# Editing an antibody against an EthD family reductase

A valine on a β-strand of the EthD family reductase from *Arthrobacter yangruifuii* marked the spot where both chains of a designed antibody Fv met their target. The site spread from there across neighbouring strand residues, a helical flank and a glycine-rich loop.

Target sequence: MQTLVVLYGHPLDHDAFRHHFTTVHLPLARNIPGIRNYRHSHQLTGTEGTAPYFALFEADFDDERAMREAMTTAEGQLANADIPHFASGGVTVFTYRR

Starting design: VH: QVQLVQSGAEVKKPGASVKVSCKASGYNFDNYFYSWVRQAPGQGLEWMGWILPLLDHTNYAQKLQGRVTMTTDTSTSTAYMELRSLRSDDTAVYYCARIKNLEFIKFDLWGRGTLVTVSS VL: DIQMTQSPSSVSASVGDRVTITCRASQGISKHLAWYQQKPGKAPKLLIYAADKLQSGVPSRFSGSGSGTDFTLTISSLQPEDFATYYCQQGLGMRATFGGGTKVEIK

Folding the sequences together gives this model.
């Protein structure tokens, strides 16, 4: 099981981010082929103050190959192309194996 | 050692294409974005775009949209930039650079640059 | 894309001088700004990121400040190795734009 993680930096407009993320981006991300499970939050809390990231998305795939193939699909490309429309604070992207 | 090694200088005629390579060593290639920045003689720095190998995703400077293609080969830890329909004002040093994430874009590792000369 | 106006275009200074370089963004960019030093024939070198964070290995005489549209790089006491060209770079919205550069020359 390979998990893709996207951490979102603090955007210029928190409410605009939450609205677009929930109503536009999540529907696009859910359509990416090969996702087994996914989870997200835009309610991150820091242990000693403001969290270093504003939001989180994680998606599980069978393996790294399945993940990379999913990202090359039209659905994967569409989801990636949407990120600049709401993520003014930028992204950090990484994976881990479970 | 952590470094980016670029291909050698190129001389091209107007209308041709050029493809510059940037080989990463000493770290995990897939964990970073790769960006290209060019500098014409005596001029400032111009961002051309970036590629994320992990998601096969690119973002190009508006001025270059349609003329530039950025690709990677994960098996060789190499990033590529191809610029088509070359003009004399594309004469520049082309740098590759690394970005860890896009929250606070910083180019923390640079190649030494590749001179591309476009002349008749 | 966001335009960056960097000033002055050049400055003549002596060793030991305090040097201040400014950048103005065409719109608010929060703290999404970095500063670079470039010497002739060399690749740029990162000095400051996130407007005010010192990159590892960079001398503490370099500092950055600002948020929103107006940003400043300060060299508190100019050293011989600091004669170079300096660039700001905005990074809001996962795109980048460089300022026009400031050449710091020996007086």
């Amino acid at each position: 099981m390979q998990t893709l993680v996207v951490l979102y930096g603090h955007p210029l407009d928190h409410d605009a981010f939450r609205h677009h993320f929930t109503t536009v981006h999540l529907p696009l991300a859910r359509n990416i082929p090969g996702i087994r499970n996914y989870r997200h939050s835009h309610q991150l809390t820091g242990t000693e103050g403001t969290a270093p990231y504003f939001a989180l998305f994680e998606a599980d795939f069978d393996d790294e190959r399945a993940m990379r193939e999913a990202m090359t699909t039209a659905e994967g490309q569409l989801a990636n192309a949407d990120i600049p429309h709401f993520a003014s604070g930028g992204v950090t992207v990484f994976t881990y194996r479970r | 050692q952590v470094q980016l090694v670029q291909s050698g200088a190129e001389v091209k005629k107007p209308g041709a294409s050029v493809k510059v390579s940037c080989k990463a060593s000493g770290y995990n290639f897939d964990n970073y974005f790769y960006s290209w920045v060019r500098q014409a003689p005596g001029q400032g720095l111009e961002w051309m775009g970036w590629i994320l190998p992990l998601l096969d995703h690119t973002n190009y400077a508006q001025k270059l949209q349609g003329r530039v293609t950025m690709t990677t080969d994960t098996s060789t830890s190499t990033a590529y930039m191809e610029l088509r329909s070359l003009r004399s004002d594309d004469t520049a040093v082309y740098y590759c650079a690394r970005i860890k994430n896009l929250e606070f874009i910083k180019f923390d590792l640079w190649g030494r640059g590749t001179l591309v000369t476009v002349s008749s | 894309d966001i335009q960056m106006t960097q000033s002055p275009s050049s400055v003549s200074a002596s060793v030991g001088d305090r040097v201040t370089i400014t950048c103005r963004a065409s719109q608010g960019i929060s703290k999404h700004l970095a500063w670079y030093q470039q010497k002739p024939g060399k690749a740029p070198k990162l000095l400051i990121y996130a407007a005010d964070k010192l990159q590892s290995g960079v001398p503490s005489r370099f500092s950055g400040s600002g948020s929103g549209t107006d940003f400043t790089l300060t060299i508190s006491s100019l050293q011989p190795e600091d004669f170079a060209t300096y660039y700001c770079q905005q990074g809001l919205g996962m795109r980048a734009t460089f300022g026009g550069g400031t050449k710091v020359e020996i007086k």

All structures and changes in binding described here came from computation, not experiment. HC and LC mark the antibody's heavy and light chains, each numbered sequentially rather than by an antibody scheme.

## Trial 1: HC Leu55→Arg/Asp56→Tyr

In CDR-H2 of the starting design, HC Leu55 rested against target Leu4, Met71 and Asn80, while HC Asp56 made a backbone hydrogen bond to target Gln77. Swapping in arginine and tyrosine was predicted to be strongly deleterious. No reliable pose emerged. A charge beside leucine and methionine was probably costly, though either edit could have been responsible.

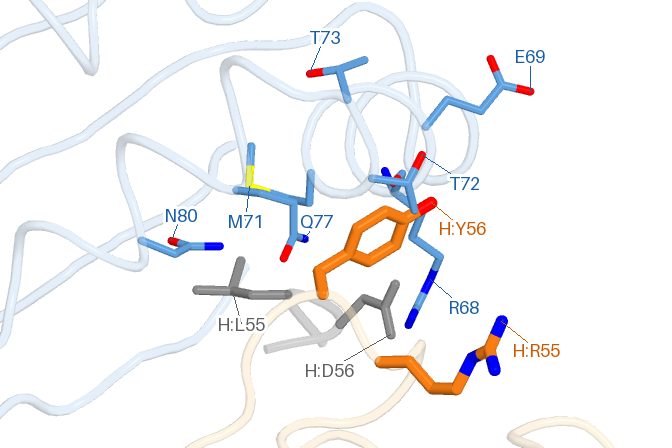
HC Leu55→Arg/Asp56→Tyr overlaid on the earlier pose, with old side chains gray, new ones orange, and target residues including Met71, Gln77 and Asn80 blue. Throughout, dashed lines are the polar contacts of just the one model drawn; a bond that most other predictions lack is treated as absent in the text.

## Trial 2: HC Leu55→Ile/Leu102→Tyr

Isoleucine replaced HC Leu55 beside target Leu4 and Met71. Tyrosine replaced HC Leu102 in CDR-H3, which held target Val91 through packing and a backbone-to-backbone hydrogen bond. The pair was predicted to be highly deleterious, leaving the antibody's placement uncertain. Both new side chains were uncharged, suggesting a problem of shape at one or both positions.

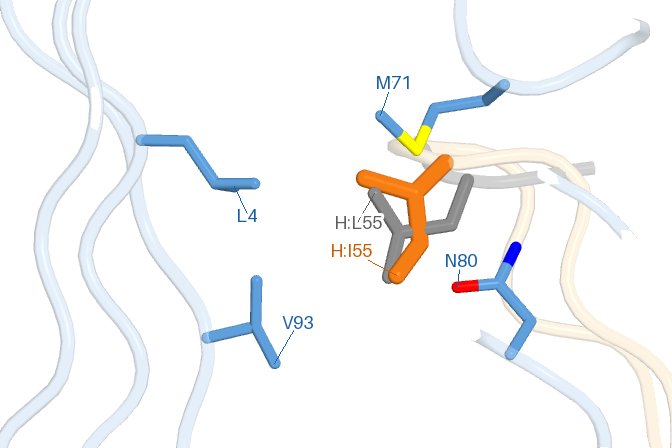
HC Leu55→Ile beside target Leu4, Met71, Asn80 and Val93.

## Trial 3: HC Leu102→Thr

HC Leu102, the partner of target Val91, became threonine. The predicted effect was severely deleterious, and the complex could not be modelled with confidence. Shorter and more polar than leucine, threonine probably covered the valine poorly.

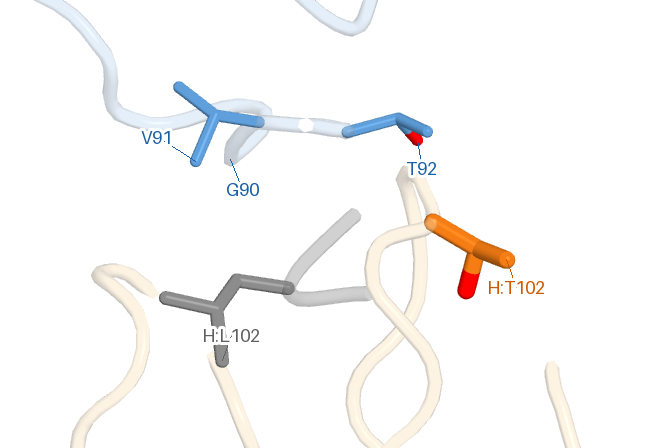
HC Leu102→Thr overlaid on the earlier pose near target Gly90, Val91 and Thr92.

## Trial 4: HC Asp30→Trp

HC Asp30 in CDR-H1 formed a salt bridge with target Arg68 but also lay near the like charge of target Glu64. Tryptophan here was predicted to be strongly deleterious. There was no dependable structure to inspect, but losing the bridge and adding bulk plausibly outweighed any relief from repulsion.

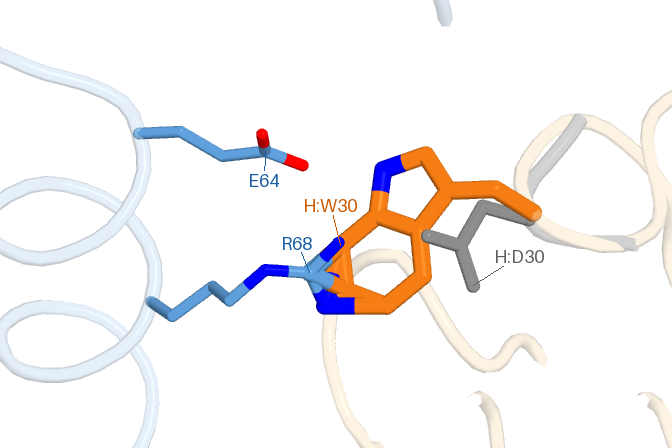
HC Asp30→Trp with target Glu64 and Arg68.

## Trial 5: HC Leu102→Tyr

This time tyrosine alone replaced HC Leu102 against target Val91. It was predicted to be highly deleterious and gave no settled pose. The large, polar-tipped ring probably fitted poorly where leucine had sat. This edit could account for trial 2 by itself, leaving the effect of HC Ile55 unknown.

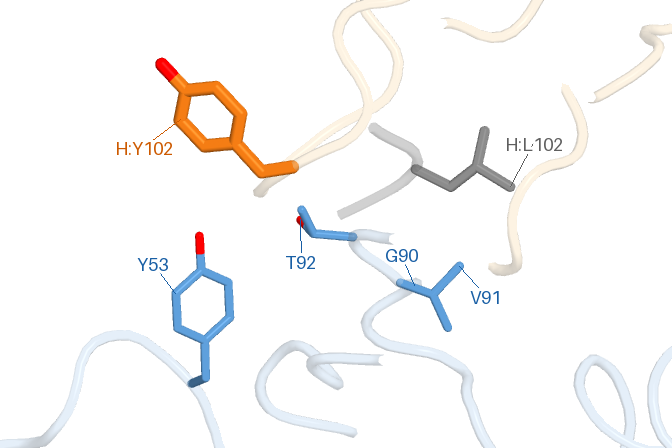
HC Leu102→Tyr overlaid on the earlier pose near target Tyr53 and Val91.

## Trial 6: HC Asn101→Arg

HC Asn101, which leaned on target Thr92, was exchanged for arginine. The prediction was severely deleterious, with no trustworthy geometry. A long, charged side chain may have been hard to accommodate beside the strand.

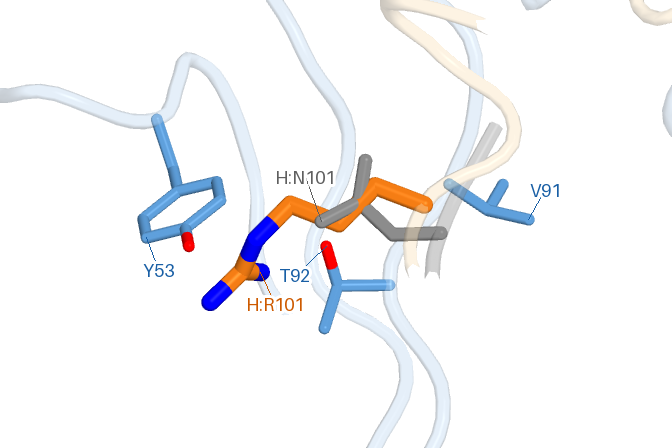
HC Asn101→Arg overlaid on the earlier pose near target Tyr53, Val91 and Thr92.

## Trial 7: HC His57→Leu

HC His57 touched target Asn80 and hydrogen-bonded to its backbone. Leucine in its place was predicted to be beneficial, and this variant became the working design.

HC Leu57 kept the contact with Asn80 without the hydrogen bond, while HC Glu103 and LC Met94 stopped packing against target Val91. A nonpolar side chain may have suited this helix surface better, but the contacts alone did not explain the gain.

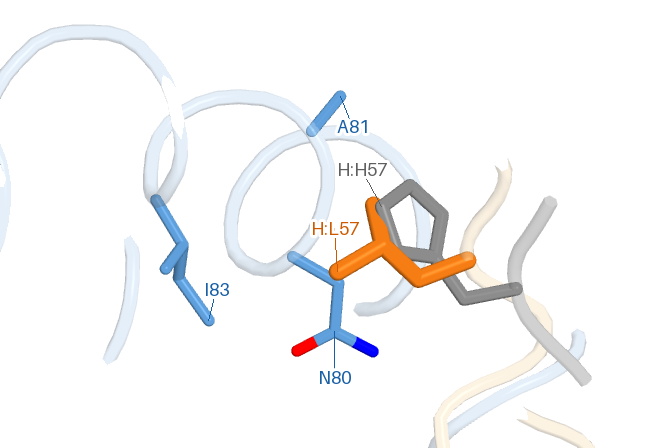
HC His57→Leu beside target Asn80, Ala81 and Ile83.

## Trial 8: HC Phe33→Gly/Leu57→Phe

HC Phe33, which only grazed target Val91, became glycine, and HC Leu57, against target Asn80, became phenylalanine. Together they were predicted to be beneficial, and both entered the working design.

HC Phe57 reached across target Asn80, Ile83 and Pro84, whereas HC Gly33 had no lasting target contact. HC Glu103 gained a backbone hydrogen bond with target Val91, LC Met94 returned to that valine, and HC Leu55 lost its packing against Asn80. An aromatic ring covering isoleucine and proline offered a plausible explanation, although neither edit was tried alone.

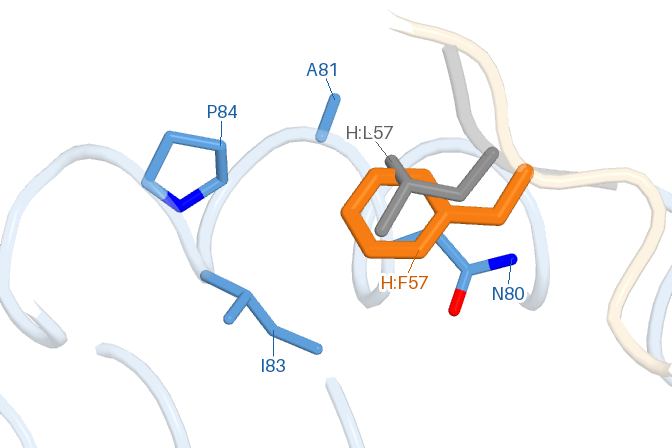
HC Leu57→Phe with target Asn80, Ala81, Ile83 and Pro84.

## Trial 9: HC Leu102→Asp/LC Leu92→Gly

Aspartate replaced HC Leu102 at target Val91, and glycine replaced LC Leu92, which lay against target Leu12 and Ser88. This combination was predicted to be strongly deleterious. No clear binding arrangement remained, perhaps because both chains had given up hydrophobic packing at once.

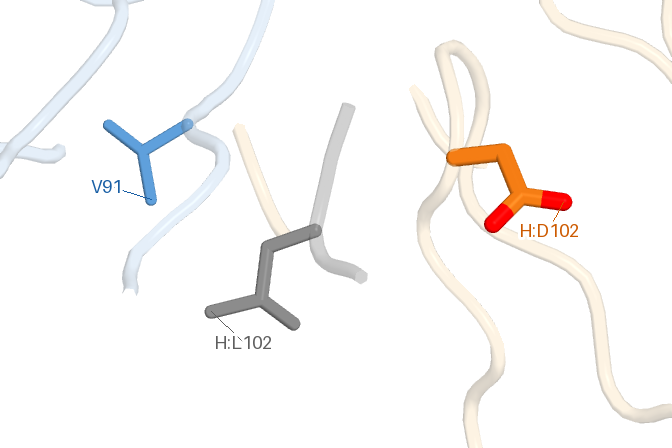
HC Leu102→Asp overlaid on the earlier pose beside target Val91.

## Trial 10: HC Leu54→Tyr

In the working design, HC Leu54 contacted target Thr95. A tyrosine there was predicted to be highly deleterious, and the pose became unreliable. The space between the target's strand and helix may have been too tight for the ring.

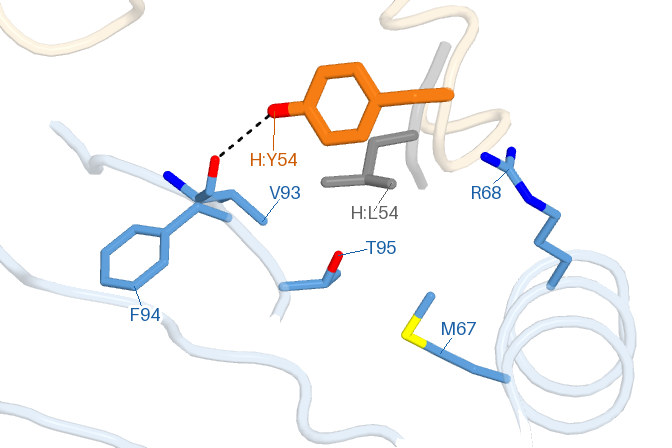
HC Leu54→Tyr among target Met67, Arg68, Phe94 and Thr95.

## Trial 11: HC Glu103→Trp

HC Glu103 touched target Gly9, hydrogen-bonded to Thr92 and paired backbones with Val91. The change to tryptophan was predicted to be roughly neutral and was not carried forward.

HC Trp103 spread over target Leu7, Tyr8, Gly9, Tyr53, Val91 and Thr92, but the hydrogen bonds disappeared. Broader packing apparently just repaid their loss.

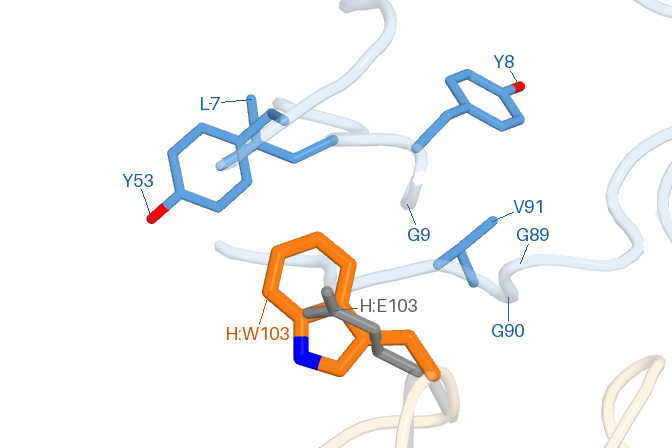
HC Glu103→Trp with target Leu7, Tyr8, Gly9, Tyr53 and Val91.

## Trial 12: HC Leu54→Phe

Phenylalanine took the place of HC Leu54 next to target Thr95. The edit was predicted to be severely deleterious and yielded no convincing pose. Since tyrosine had behaved alike, the likely obstacle was the rigid ring they shared rather than tyrosine's hydroxyl.

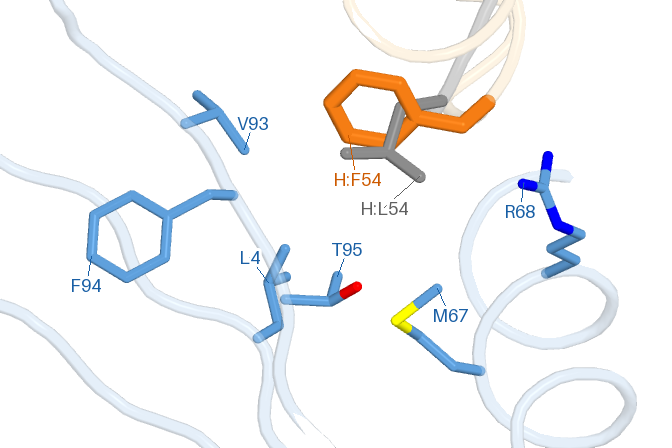
HC Leu54→Phe overlaid on the earlier pose near target Met67, Val93 and Thr95.

## Trial 13: HC Leu102→Glu

HC Leu102, still packed against and backbone-bonded to target Val91, became glutamate. A strongly deleterious effect was predicted, with the binding geometry unresolved. Taken with the threonine, tyrosine and aspartate variants, this suggested a need for a nonpolar side chain of about leucine's size.

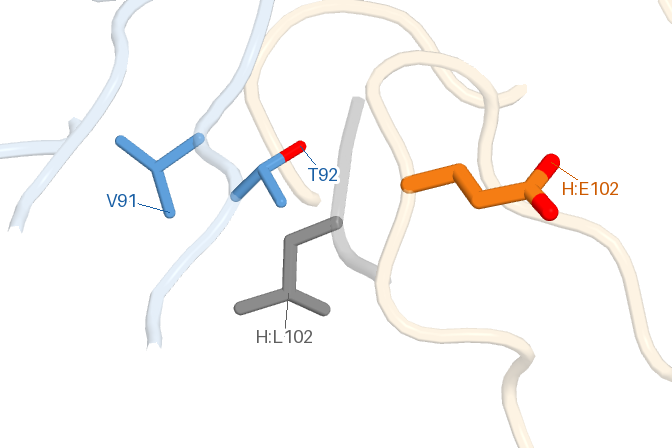
HC Leu102→Glu overlaid on the earlier pose near target Val91 and Thr92.

## Trial 14: HC Asn101→Gly

Changing HC Asn101 to glycine removed the side chain beside target Thr92. This was predicted to be highly deleterious.

HC Gly101 made a backbone hydrogen bond to target Asp13, but HC Glu103 lost its bond to target Thr92 and LC Leu92 came away from target Ser88. Asparagine may have supported a loop shape that neither flexible glycine nor bulky arginine preserved.

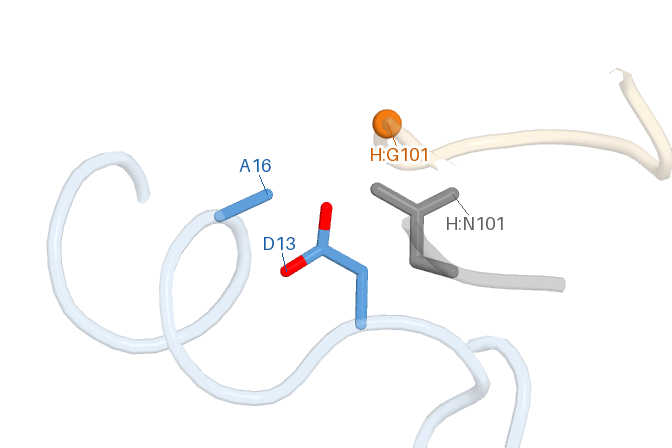
HC Asn101→Gly near target Asp13 and Ala16, with the earlier binder overlaid on the new pose.

## Trial 15: LC Met94→Ile

LC Met94 in CDR-L3 nestled among target Ile83, Pro84, Gly90 and Val91. Replacing it with isoleucine was predicted to be severely deleterious, and the antibody could not be confidently placed. Methionine's flexible, unbranched chain probably reached between helix and strand in a way that shorter, β-branched isoleucine could not.

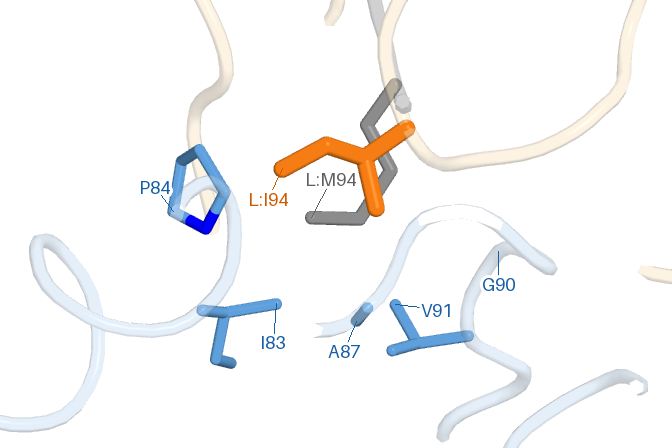
LC Met94→Ile among target Ile83, Pro84, Gly90 and Val91.

## Trial 16: HC Glu103→Arg

Arginine reversed the charge of HC Glu103, whose target partners were Gly9, Val91 and Thr92. The edit was predicted to be beneficial and joined the working design.

HC Arg103 gave up the bond to Thr92 but kept the Gly9 contact and the backbone pairing with Val91. It also lay against target Tyr53 and hydrogen-bonded to the backbone of target Pro52. Its likely advantage over tryptophan was adding packing while still making hydrogen bonds. No salt bridge appeared, so reach and a hydrogen-donating tip may have mattered more than charge.

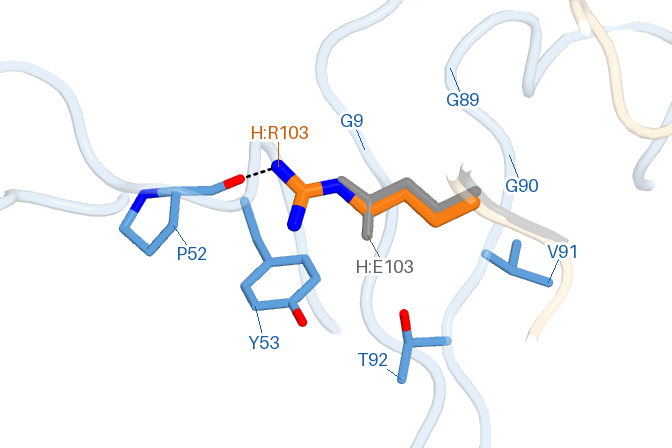
HC Glu103→Arg with target Gly9, Pro52, Tyr53, Val91 and Thr92.

## Trial 17: HC Leu55→Asn/Phe57→Ile

HC Leu55 now touched target Leu4, Met71 and Val93 and made a backbone hydrogen bond to Asn80, while HC Phe57 covered target Asn80, Ile83 and Pro84. Substituting asparagine and isoleucine was predicted to be strongly deleterious. No credible pose resulted. Polarity in a hydrophobic patch, the loss of the ring, or both could have been the cause.

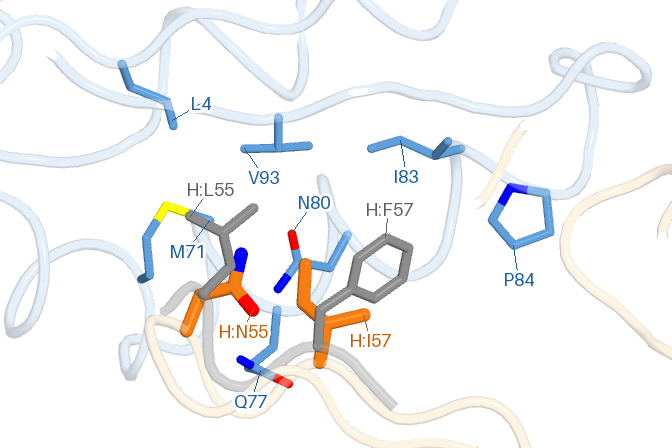
HC Leu55→Asn/Phe57→Ile overlaid on the earlier pose near target Leu4, Met71, Asn80, Ile83 and Pro84.

## Trial 18: HC Arg103→Pro/LC Ser30→Asn

HC Arg103, engaged with target Gly9, Pro52, Tyr53 and Val91, became proline. LC Ser30, which just brushed target Leu12, became asparagine. The pair was predicted to be highly deleterious.

HC Pro103 made only glancing contacts, and LC Asn30 stayed marginal to Leu12. HC Leu54 shifted from target Met67 to Val93 and Phe94, and HC Leu102 picked up target Leu7. Meanwhile, HC Phe57 lost target Ile83 and LC Met94 lost target Pro84. Proline, lacking both arginine's reach and a backbone NH, was the likelier cause, though the edits were not separated.

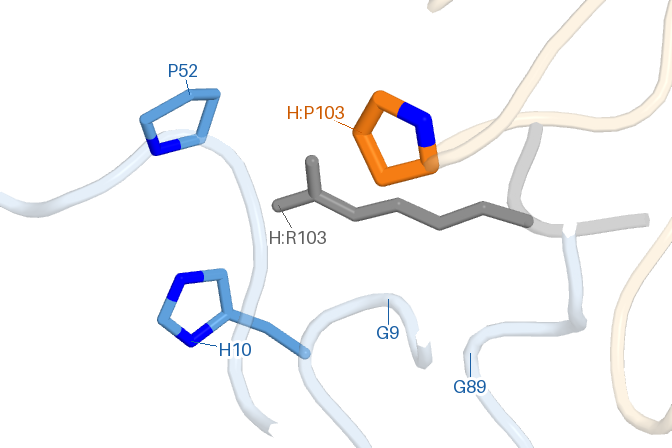
HC Arg103→Pro near target Gly9, His10, Pro52 and Gly89, with the earlier binder overlaid on the new pose.

## The design with HC Phe33→Gly/His57→Phe/Glu103→Arg

The best design overall came from trial 16 and also carried the edits of trial 8. It had a confidently modelled interface and was predicted to bind far better than the starting design.

Final design: VH: QVQLVQSGAEVKKPGASVKVSCKASGYNFDNYGYSWVRQAPGQGLEWMGWILPLLDFTNYAQKLQGRVTMTTDTSTSTAYMELRSLRSDDTAVYYCARIKNLRFIKFDLWGRGTLVTVSS VL: DIQMTQSPSSVSASVGDRVTITCRASQGISKHLAWYQQKPGKAPKLLIYAADKLQSGVPSRFSGSGSGTDFTLTISSLQPEDFATYYCQQGLGMRATFGGGTKVEIK

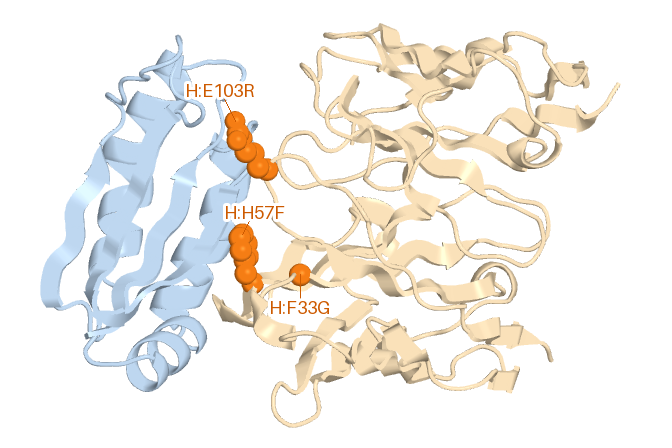
The whole final complex, with the target pale blue, the antibody pale orange and side chains that differ from the start as orange spheres.

## What this target wanted from a binder

The predictions favored closely fitted hydrophobic side chains. These were leucine at HC 102 against target Val91, leucines at HC 54 and 55 by target Met67, Leu4, Met71 and Val93, and flexible methionine at LC 94 between helix and strand. HC 57 did best as phenylalanine over target Ile83 and Pro84, in company with glycine at HC 33. LC Leu92 extended the packing to target Leu12.

Around that core, they favored an acid at HC 30 facing target Arg68 and a long hydrogen-bond donor at HC 103 reaching target Pro52 and Tyr53. The best design also had backbone hydrogen bonds linking HC 103 to target Val91, HC 56 to target Gln77 and LC 93 to target Ser88.

They argued against aromatic rings at HC 54, polar, acidic or bulky replacements at HC 102, isoleucine at LC 94, tryptophan at HC 30, and arginine or glycine at HC 101. Polar residues at HC 55 and proline at HC 103 also looked unfavorable, though only in paired edits.